User: The target is a PRC-barrel domain-containing protein from Hymenobacter, possibly just one domain of it.

Target sequence: MEPVINLRRLRDLPDFEVADGYPDVRGWAVRGATGTALGTVSELLVDADAEQVRYLDAQLTGAPEPKRVLLPLHLAVLDAEARSVFIPSLTDAAVVAYPIYAEELLTPAYAAAMRQALGEAL

Starting minibinder: SERERRERETLVPFDLLKSLLPQFSEEELIRKLEEMGIEKEPLLRNRETGEYAPRPFFVTLYDFRRFARRQGLPPEYQ

Co-folded model of the target and the binder:
């Protein structure tokens, strides 16, 4: 059985804060390839083993029902003027296919489904 | 210009550069950024020590495009 990744919410790490002059993107819109708002960022998530923020906890609203998801930070372009996080690979189809995140852990199955929805075959 | 102003205010994650240039190690990419005088924009600061965490960090879109051009990445990244 492959190991799971423990995720910590940034709010639960009292020794760390978002750096001065860097935008705290919690509450910003999530936008995809068309520029349409697809959801909202709820939290920054730290990969506990790497001790690095690697995911956004977000609520997507472009699917038939709202769903909570993890979005990889490495795909996110931050636009403070628009108060938006852009993930170009997050197409309307990707939103529909995106796996619902219900746990505090990142499982290998969830990671694979996430990559598949975003078209990251490699 | 207005485009340049927005590009200096837009942040691109360093990990995107890693994914686009997998032939280079992380250390090699950081060295290349430093050679071009590109500033790293850290996300996290330690409240107690005041020190910035080395990761994750971002670069401005302006610097990202300069770097992408230097590395010969496809036009859509320039």

All structures and outcomes here come from computational prediction rather than measurement.

The first round makes the binder swaps E41D and F58L. Is this variant predicted to bind less well than the starting design?

Reply: Yes, it is predicted to bind less well. Binder Phe58, on a strand, rests against target Tyr22, Leu73 and Leu78, whereas leucine reaches only Leu78. Shortening binder Glu41 to aspartate also ends a faint loop contact with target Tyr22. Reduced hydrophobic coverage is a plausible cause, though the swaps are not separated. The start remains the working design.

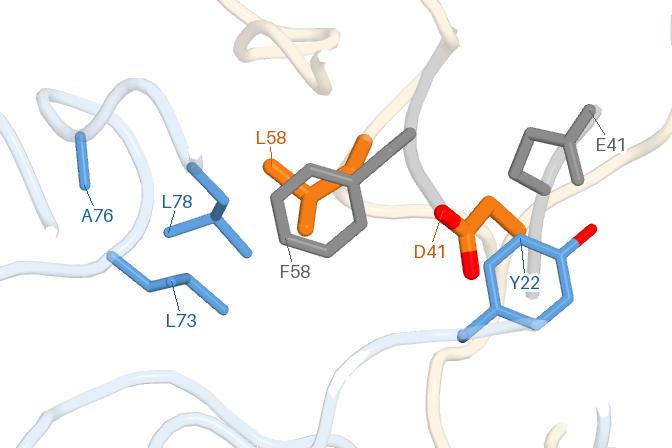
F58L and E41D, with old side chains gray, new ones orange, and target Tyr22, Leu73, Ala76 and Leu78 blue. Dashes in these pictures mark polar contacts in a single prediction; the description keeps to bonds found in a majority of the models.

User: Is L43K likely to gain or lose affinity?

Reply: It is predicted to lose affinity. Binder Leu43, in a loop, lies against target Tyr22 and Val53 and shares a backbone hydrogen bond with Ala19. The lysine variant cannot be placed reliably, so its contacts are unknown, but a charge probably suits this hydrophobic patch poorly.

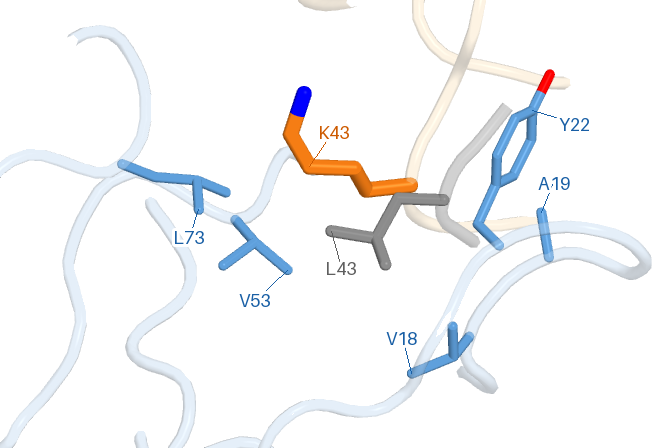
L43K beside target Ala19, Tyr22 and Val53.

User: Is R6V with L43R predicted to bind more tightly or more loosely than the working design?

Reply: More loosely, by prediction. Binder Arg6, in the first helix, normally touches target Glu81, but this variant has no dependable bound structure. Arginine at binder position 43 may share lysine's difficulty near target Tyr22 and Val53, although R6V could contribute too.

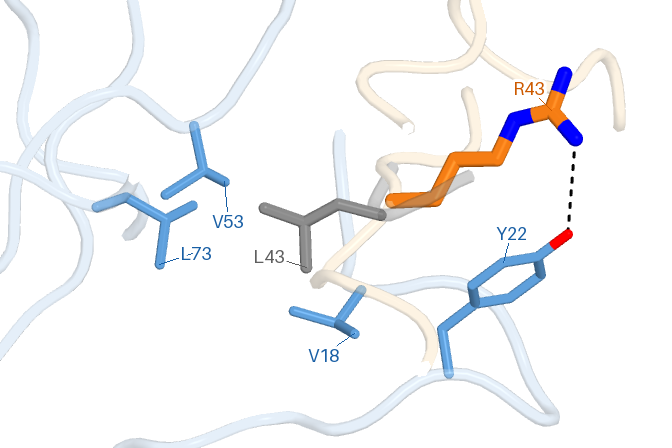
L43R near target Val18, Tyr22, Val53 and Leu73.

User: Would one expect E9G with P54S to bind less well?

Reply: No, better binding is expected, and both swaps enter the working design. Binder Glu9, in the first helix, holds a negative charge near target Glu81. Glycine removes it and only brushes target Leu78, Asp79 and Ala80, while binder Arg6 gains a salt bridge to target Asp79. In a binder loop, Ser54 grazes target Gln52, where proline has no lasting contact. Relief of repulsion is a reasonable explanation, but neither swap is tested alone.

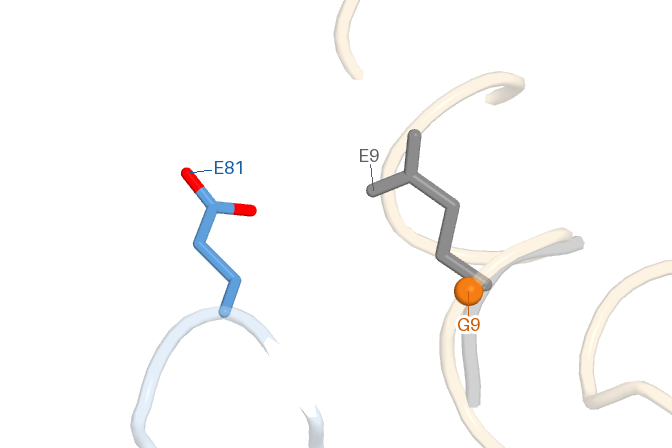
E9G beside target Glu81.

User: Assess whether P13K with P56D is likely to gain or lose affinity.

Reply: It is predicted to lose a great deal. Binder Pro13 lies along target His74, Leu75, Ala76 and Val77, while lysine meets only Leu73 and His74. Binder Pro56 touches target Leu73; aspartate instead meets Gln52 and hydrogen-bonds to the Val53 backbone. Compact, rigid prolines may fit this largely nonpolar surface better than charged side chains do.

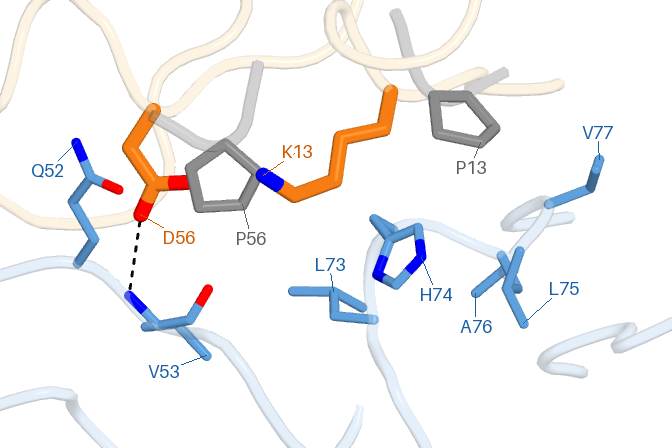
P13K and P56D with target Gln52, Val53 and Leu73 through Val77.

User: Does R45Q make predicted binding tighter or looser?

Reply: Tighter, the predictions say, so it joins the working design. Binder Arg45 sits on a strand that pairs with the backbone of target Glu17, and it also forms a salt bridge with that residue. Glutamine gives up the bridge, keeps the pairing and the contact with target Ala19, and adds a hydrogen bond to the Asp20 backbone. A neutral amide seems to fit this strand edge better, despite the nearby acids.

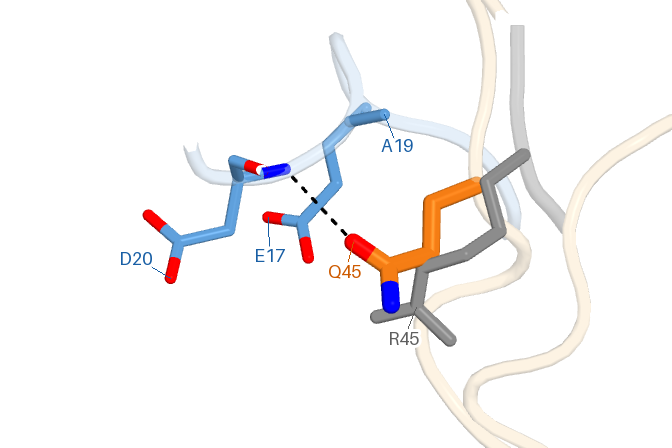
R45Q alongside target Glu17, Ala19 and Asp20.

User: Is N46I with R47Y expected to bind less well?

Reply: Yes, it is expected to bind much less well. Binder Arg47, in a loop, hydrogen-bonds to the target backbone at Pro14, Asp15 and Phe16 and forms a salt bridge with Glu17. Tyrosine merely skims Phe16 and Glu17. Binder Ile46 makes fuller contact than asparagine, against target Phe16 and Glu51, but that apparently cannot offset the lost polar network.

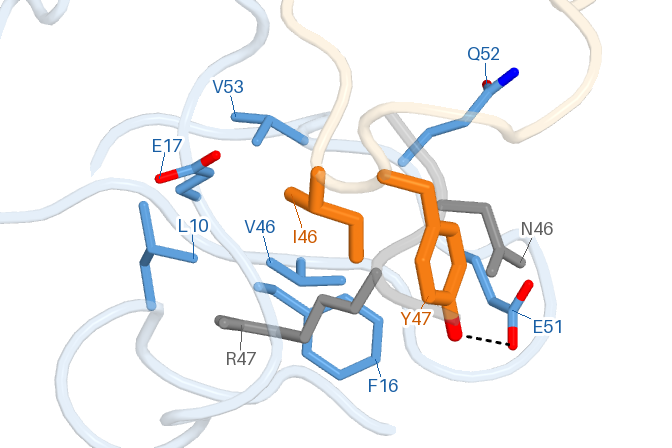
R47Y and N46I near target Phe16, Glu17 and Glu51, with the old binder laid onto the new pose.

User: Is G9L with E41I likely to gain or lose affinity?

Reply: Likely neither; predicted affinity holds, and the working design is unchanged. Binder Leu9, like glycine, hardly reaches the target. Binder Ile41 stays against target Tyr22 without glutamate's hydrogen bond, and binder Tyr52 now meets that ring too. Binder Arg6 loses its salt bridges to target Asp79 and Glu81, so these polar links appear dispensable or compensated here.

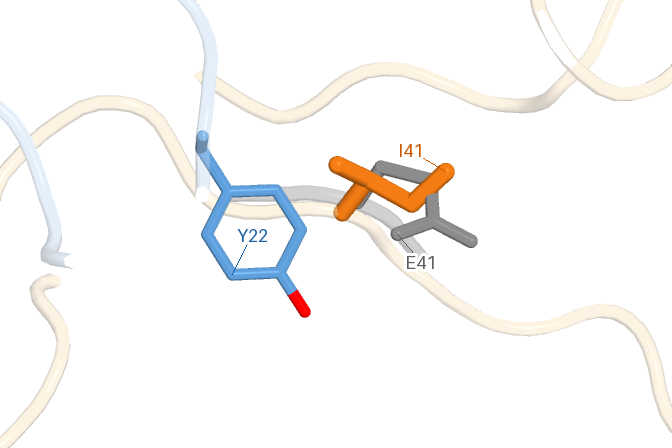
E41I next to target Tyr22.

User: Is L43E with F58E predicted to bind more tightly or more loosely?

Reply: Far more loosely, as modelled. Binder Leu43 and Phe58 between them cover target Val53, Leu73 and Leu78, and with glutamates there no trustworthy arrangement emerges. Burying carboxylates against nonpolar side chains is costly, which probably accounts for the drop.

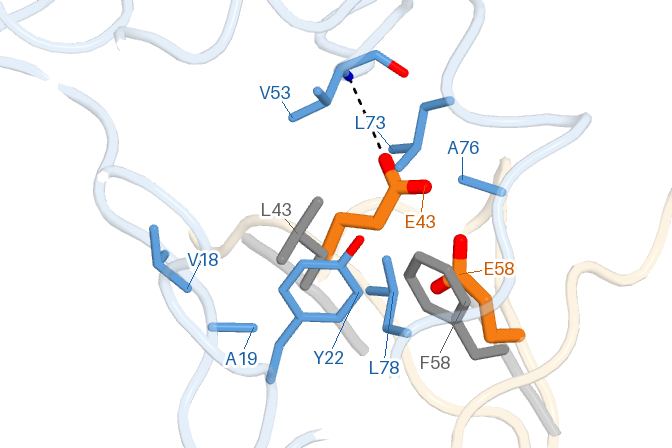
L43E and F58E with target Tyr22, Val53, Leu73 and Leu78.

User: Would one expect R47K with Y52A to bind less well?

Reply: Yes, it is expected to bind less well. Binder Lys47 keeps the charge and the hydrogen bonds to target Pro14 and Asp15, but lacks arginine's bond to the Phe16 backbone and its salt bridge with Glu17. Trimming binder Tyr52 removes a loop contact with target Ala19. Arginine's broader hydrogen-bonding group may matter, as may the tyrosine ring.

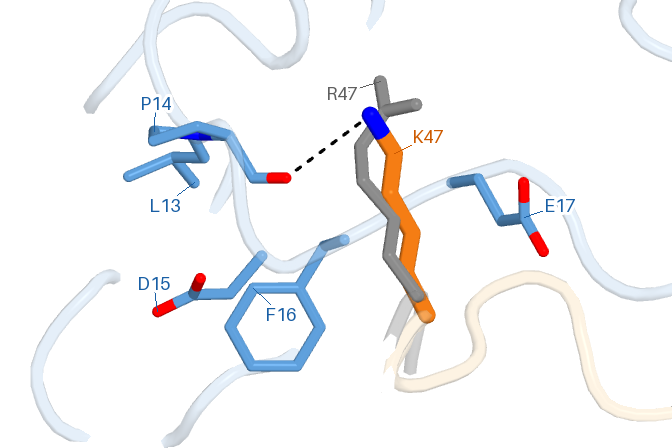
R47K beside target Leu13 through Glu17.

User: Assess whether F24W is predicted to gain or lose affinity.

Reply: Probably neither; computed affinity is about the same, and the swap is not kept. Binder position 24 lies in a loop where neither ring makes sustained contact with the target.

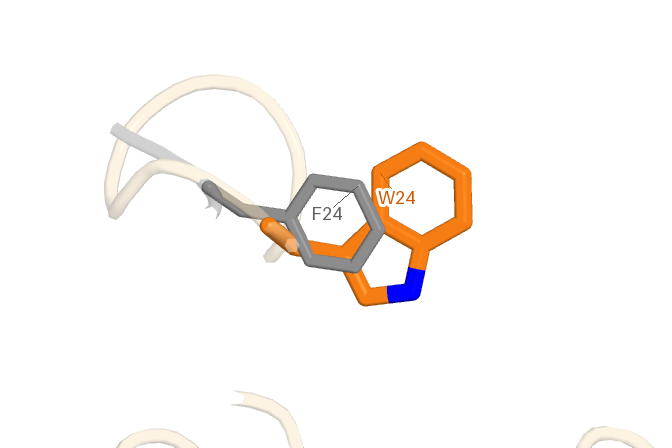
F24W, with no target residue close enough to be drawn.

User: Is modelled binding tighter or looser with L44E and N46Y?

Reply: Much looser, by prediction. Binder Leu44 nestles from its strand against target Leu10 and Val53, and binder Asn46 lightly touches target Asp15 and Phe16. Neither replacement holds a contact, and the binder shifts on the target. Putting a charge in place of a hydrophobic anchor is a likely cause, though the tyrosine may share the blame.

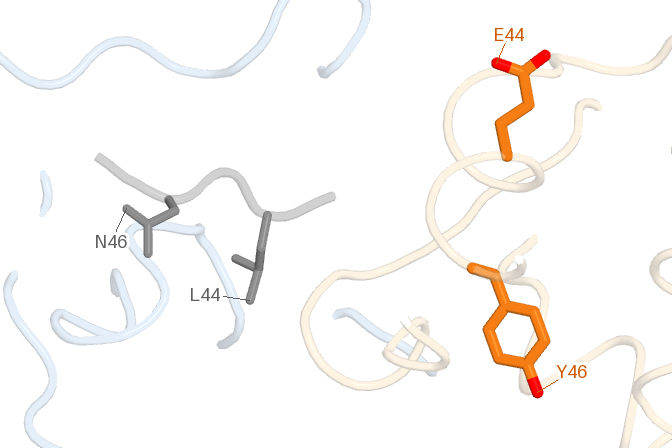
L44E and N46Y, with the old binder laid onto the new pose and no target residue near enough to be drawn.

User: Is T10I with N46R expected to bind less well?

Reply: No, it is predicted to bind better, and both swaps are carried forward. Binder Thr10, in a loop, only skims target Val77 through Asp79, whereas isoleucine settles against Asp79. Binder Arg46 lies against target Phe16, which asparagine scarcely reaches, and neighbouring binder Gln45 gains hydrogen bonds to target Glu17 and Asp20. The larger side chains may fill out the interface, but this round cannot divide the credit.

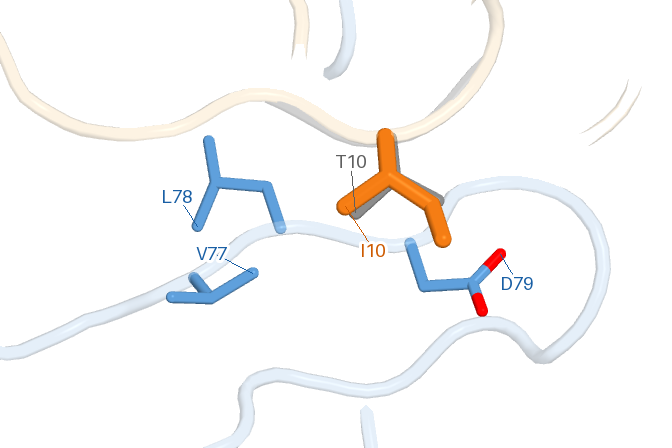
T10I beside target Val77, Leu78 and Asp79.

User: Is R6E with L43Y likely to gain or lose affinity?

Reply: A large loss is predicted. Binder Glu6 forfeits arginine's salt bridges with target Asp79 and Glu81, and may be repelled by them. Binder Tyr43 trades leucine's contact with target Val53 for target Val18, Tyr22 and Leu44, plus hydrogen bonds to the Pro23 and Val25 backbone. These additions do not rescue the pair, and either the charge reversal or the bulkier ring could be responsible.

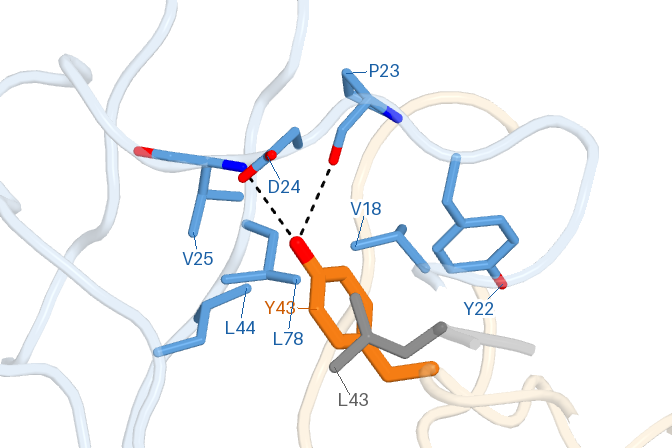
L43Y among target Val18, Tyr22, Pro23, Val25 and Leu44.

User: Is F58H predicted to bind more tightly or more loosely?

Reply: More loosely, as computed. Binder His58 keeps phenylalanine's contacts with target Leu73 and Leu78 and adds a hydrogen bond to Tyr22, while binder Glu41 and Pro42 lose their hold on that tyrosine. A more polar ring is probably a poorer partner for the target leucines.

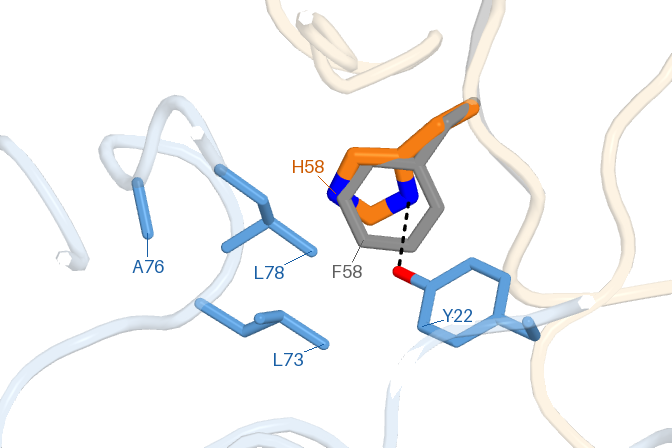
F58H with target Tyr22, Leu73, Ala76 and Leu78.

User: Would one expect G9E with Q45R to bind less well?

Reply: Yes, it is expected to bind far less well. Both swaps restore starting residues. Binder Glu9 again puts an acid near target Glu81, where glycine carries no charge. Binder Arg45 forms salt bridges with target Glu17 and Asp20 in place of glutamine's side-chain hydrogen bonds. Renewed repulsion and a poorer fit at the strand edge would agree with the earlier rounds.

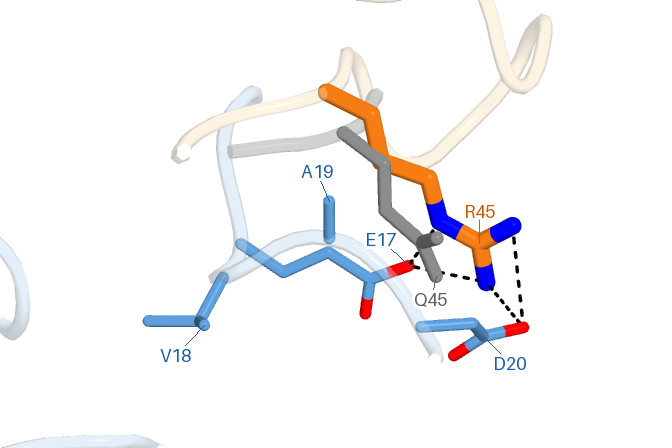
Q45R alongside target Glu17 through Asp20.

User: Assess whether R46V is likely to gain or lose affinity.

Reply: It is predicted to lose heavily. Binder Val46 touches target Phe16 just as arginine does, so the direct contacts do not explain the size of the loss. Elsewhere, binder Glu41 loses its hydrogen bond to target Tyr22, among other rearrangements. Arginine's length or its charge near an acidic surface may be what counts.

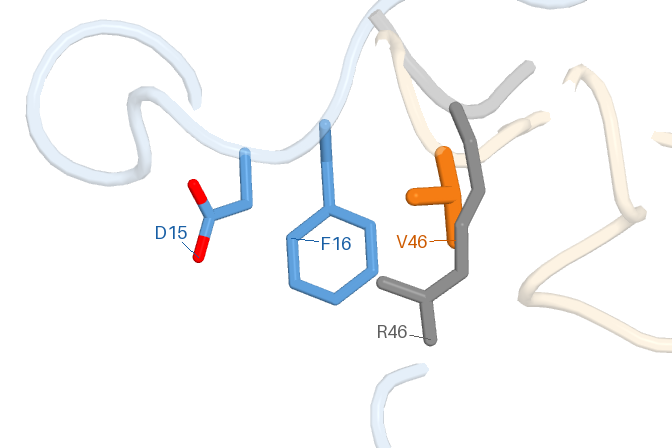
R46V beside target Asp15 and Phe16.

User: Is computed binding tighter or looser with Q45R and R46Y?

Reply: Looser, according to the predictions. Binder Arg45 again exchanges glutamine's side-chain hydrogen bonds for salt bridges with target Glu17 and Asp20. Binder Tyr46 keeps arginine's contact with target Phe16 and adds a hydrogen bond to Glu51. The result fits a preference for binder Gln45, leaving tyrosine's own effect uncertain.

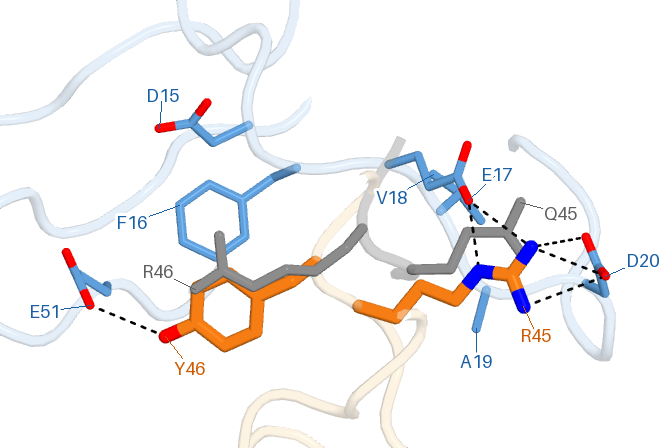
Q45R and R46Y with target Phe16, Glu17, Asp20 and Glu51.

User: Is I10F expected to bind less well than the working design?

Reply: Yes, its predicted affinity is lower. Binder Phe10 retains isoleucine's contact with target Asp79 and also reaches Val77, but binder Arg6 loses its salt bridges to target Asp79 and Glu81. The ring may crowd this corner, although those bridges also vanish with G9L and E41I at no evident cost.

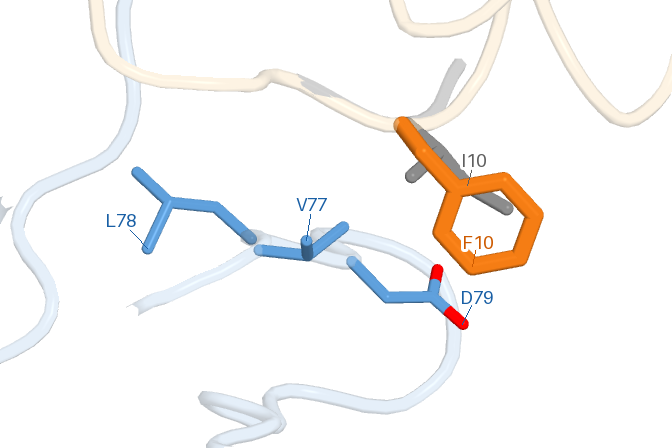
I10F beside target Val77, Leu78 and Asp79.

User: Which design comes out best overall?

Reply: The one carrying E9G, T10I, R45Q, N46R and P54S. It is predicted to bind far better than the start, with a confidently modelled interface.

Final sequence: SERERRERGILVPFDLLKSLLPQFSEEELIRKLEEMGIEKEPLLQRRETGEYASRPFFVTLYDFRRFARRQGLPPEYQ

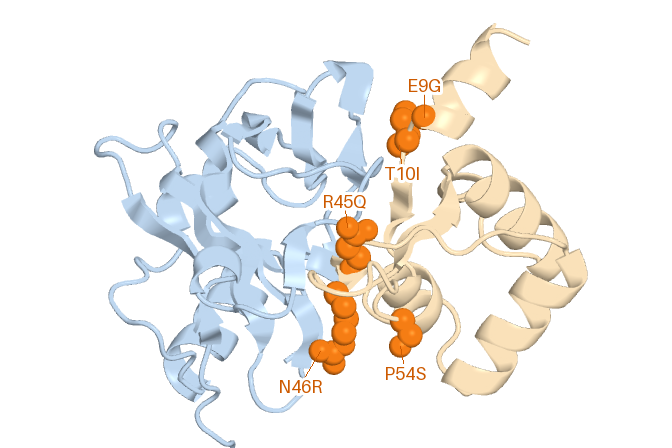
The whole final complex, with the target pale blue, the binder pale orange and side chains that differ from the start as orange spheres.

User: What does this target want from a binder?

Reply: The predictions favor a hydrophobic centre flanked by backbone pairing. Binder Leu43, Leu44 and Phe58 cover target Leu10, Val53, Leu73 and Leu78, with binder Pro13 and Pro56 adding compact contacts. Every variant that puts a charge at one of these binder positions fares worse, as does histidine at 58.

On one flank, the binder backbone pairs with target Asp15, Glu17 and Ala19. Here the predictions favor binder Gln45 for hydrogen bonds, Arg46 against target Phe16, and binder Arg47 to reach the target backbone and Glu17. Single swaps support the choices at 45 and 46, while the evidence at 47 comes from pairs.

On the other flank, binder Leu11 pairs with target Leu78, beside the acidic Asp79 and Glu81. The favored binder combination there is Arg6, an uncharged residue at 9, and isoleucine rather than phenylalanine at 10. The predictions argue against acids at binder positions 6 and 9, valine at 46, and arginine at 45, even though it forms salt bridges.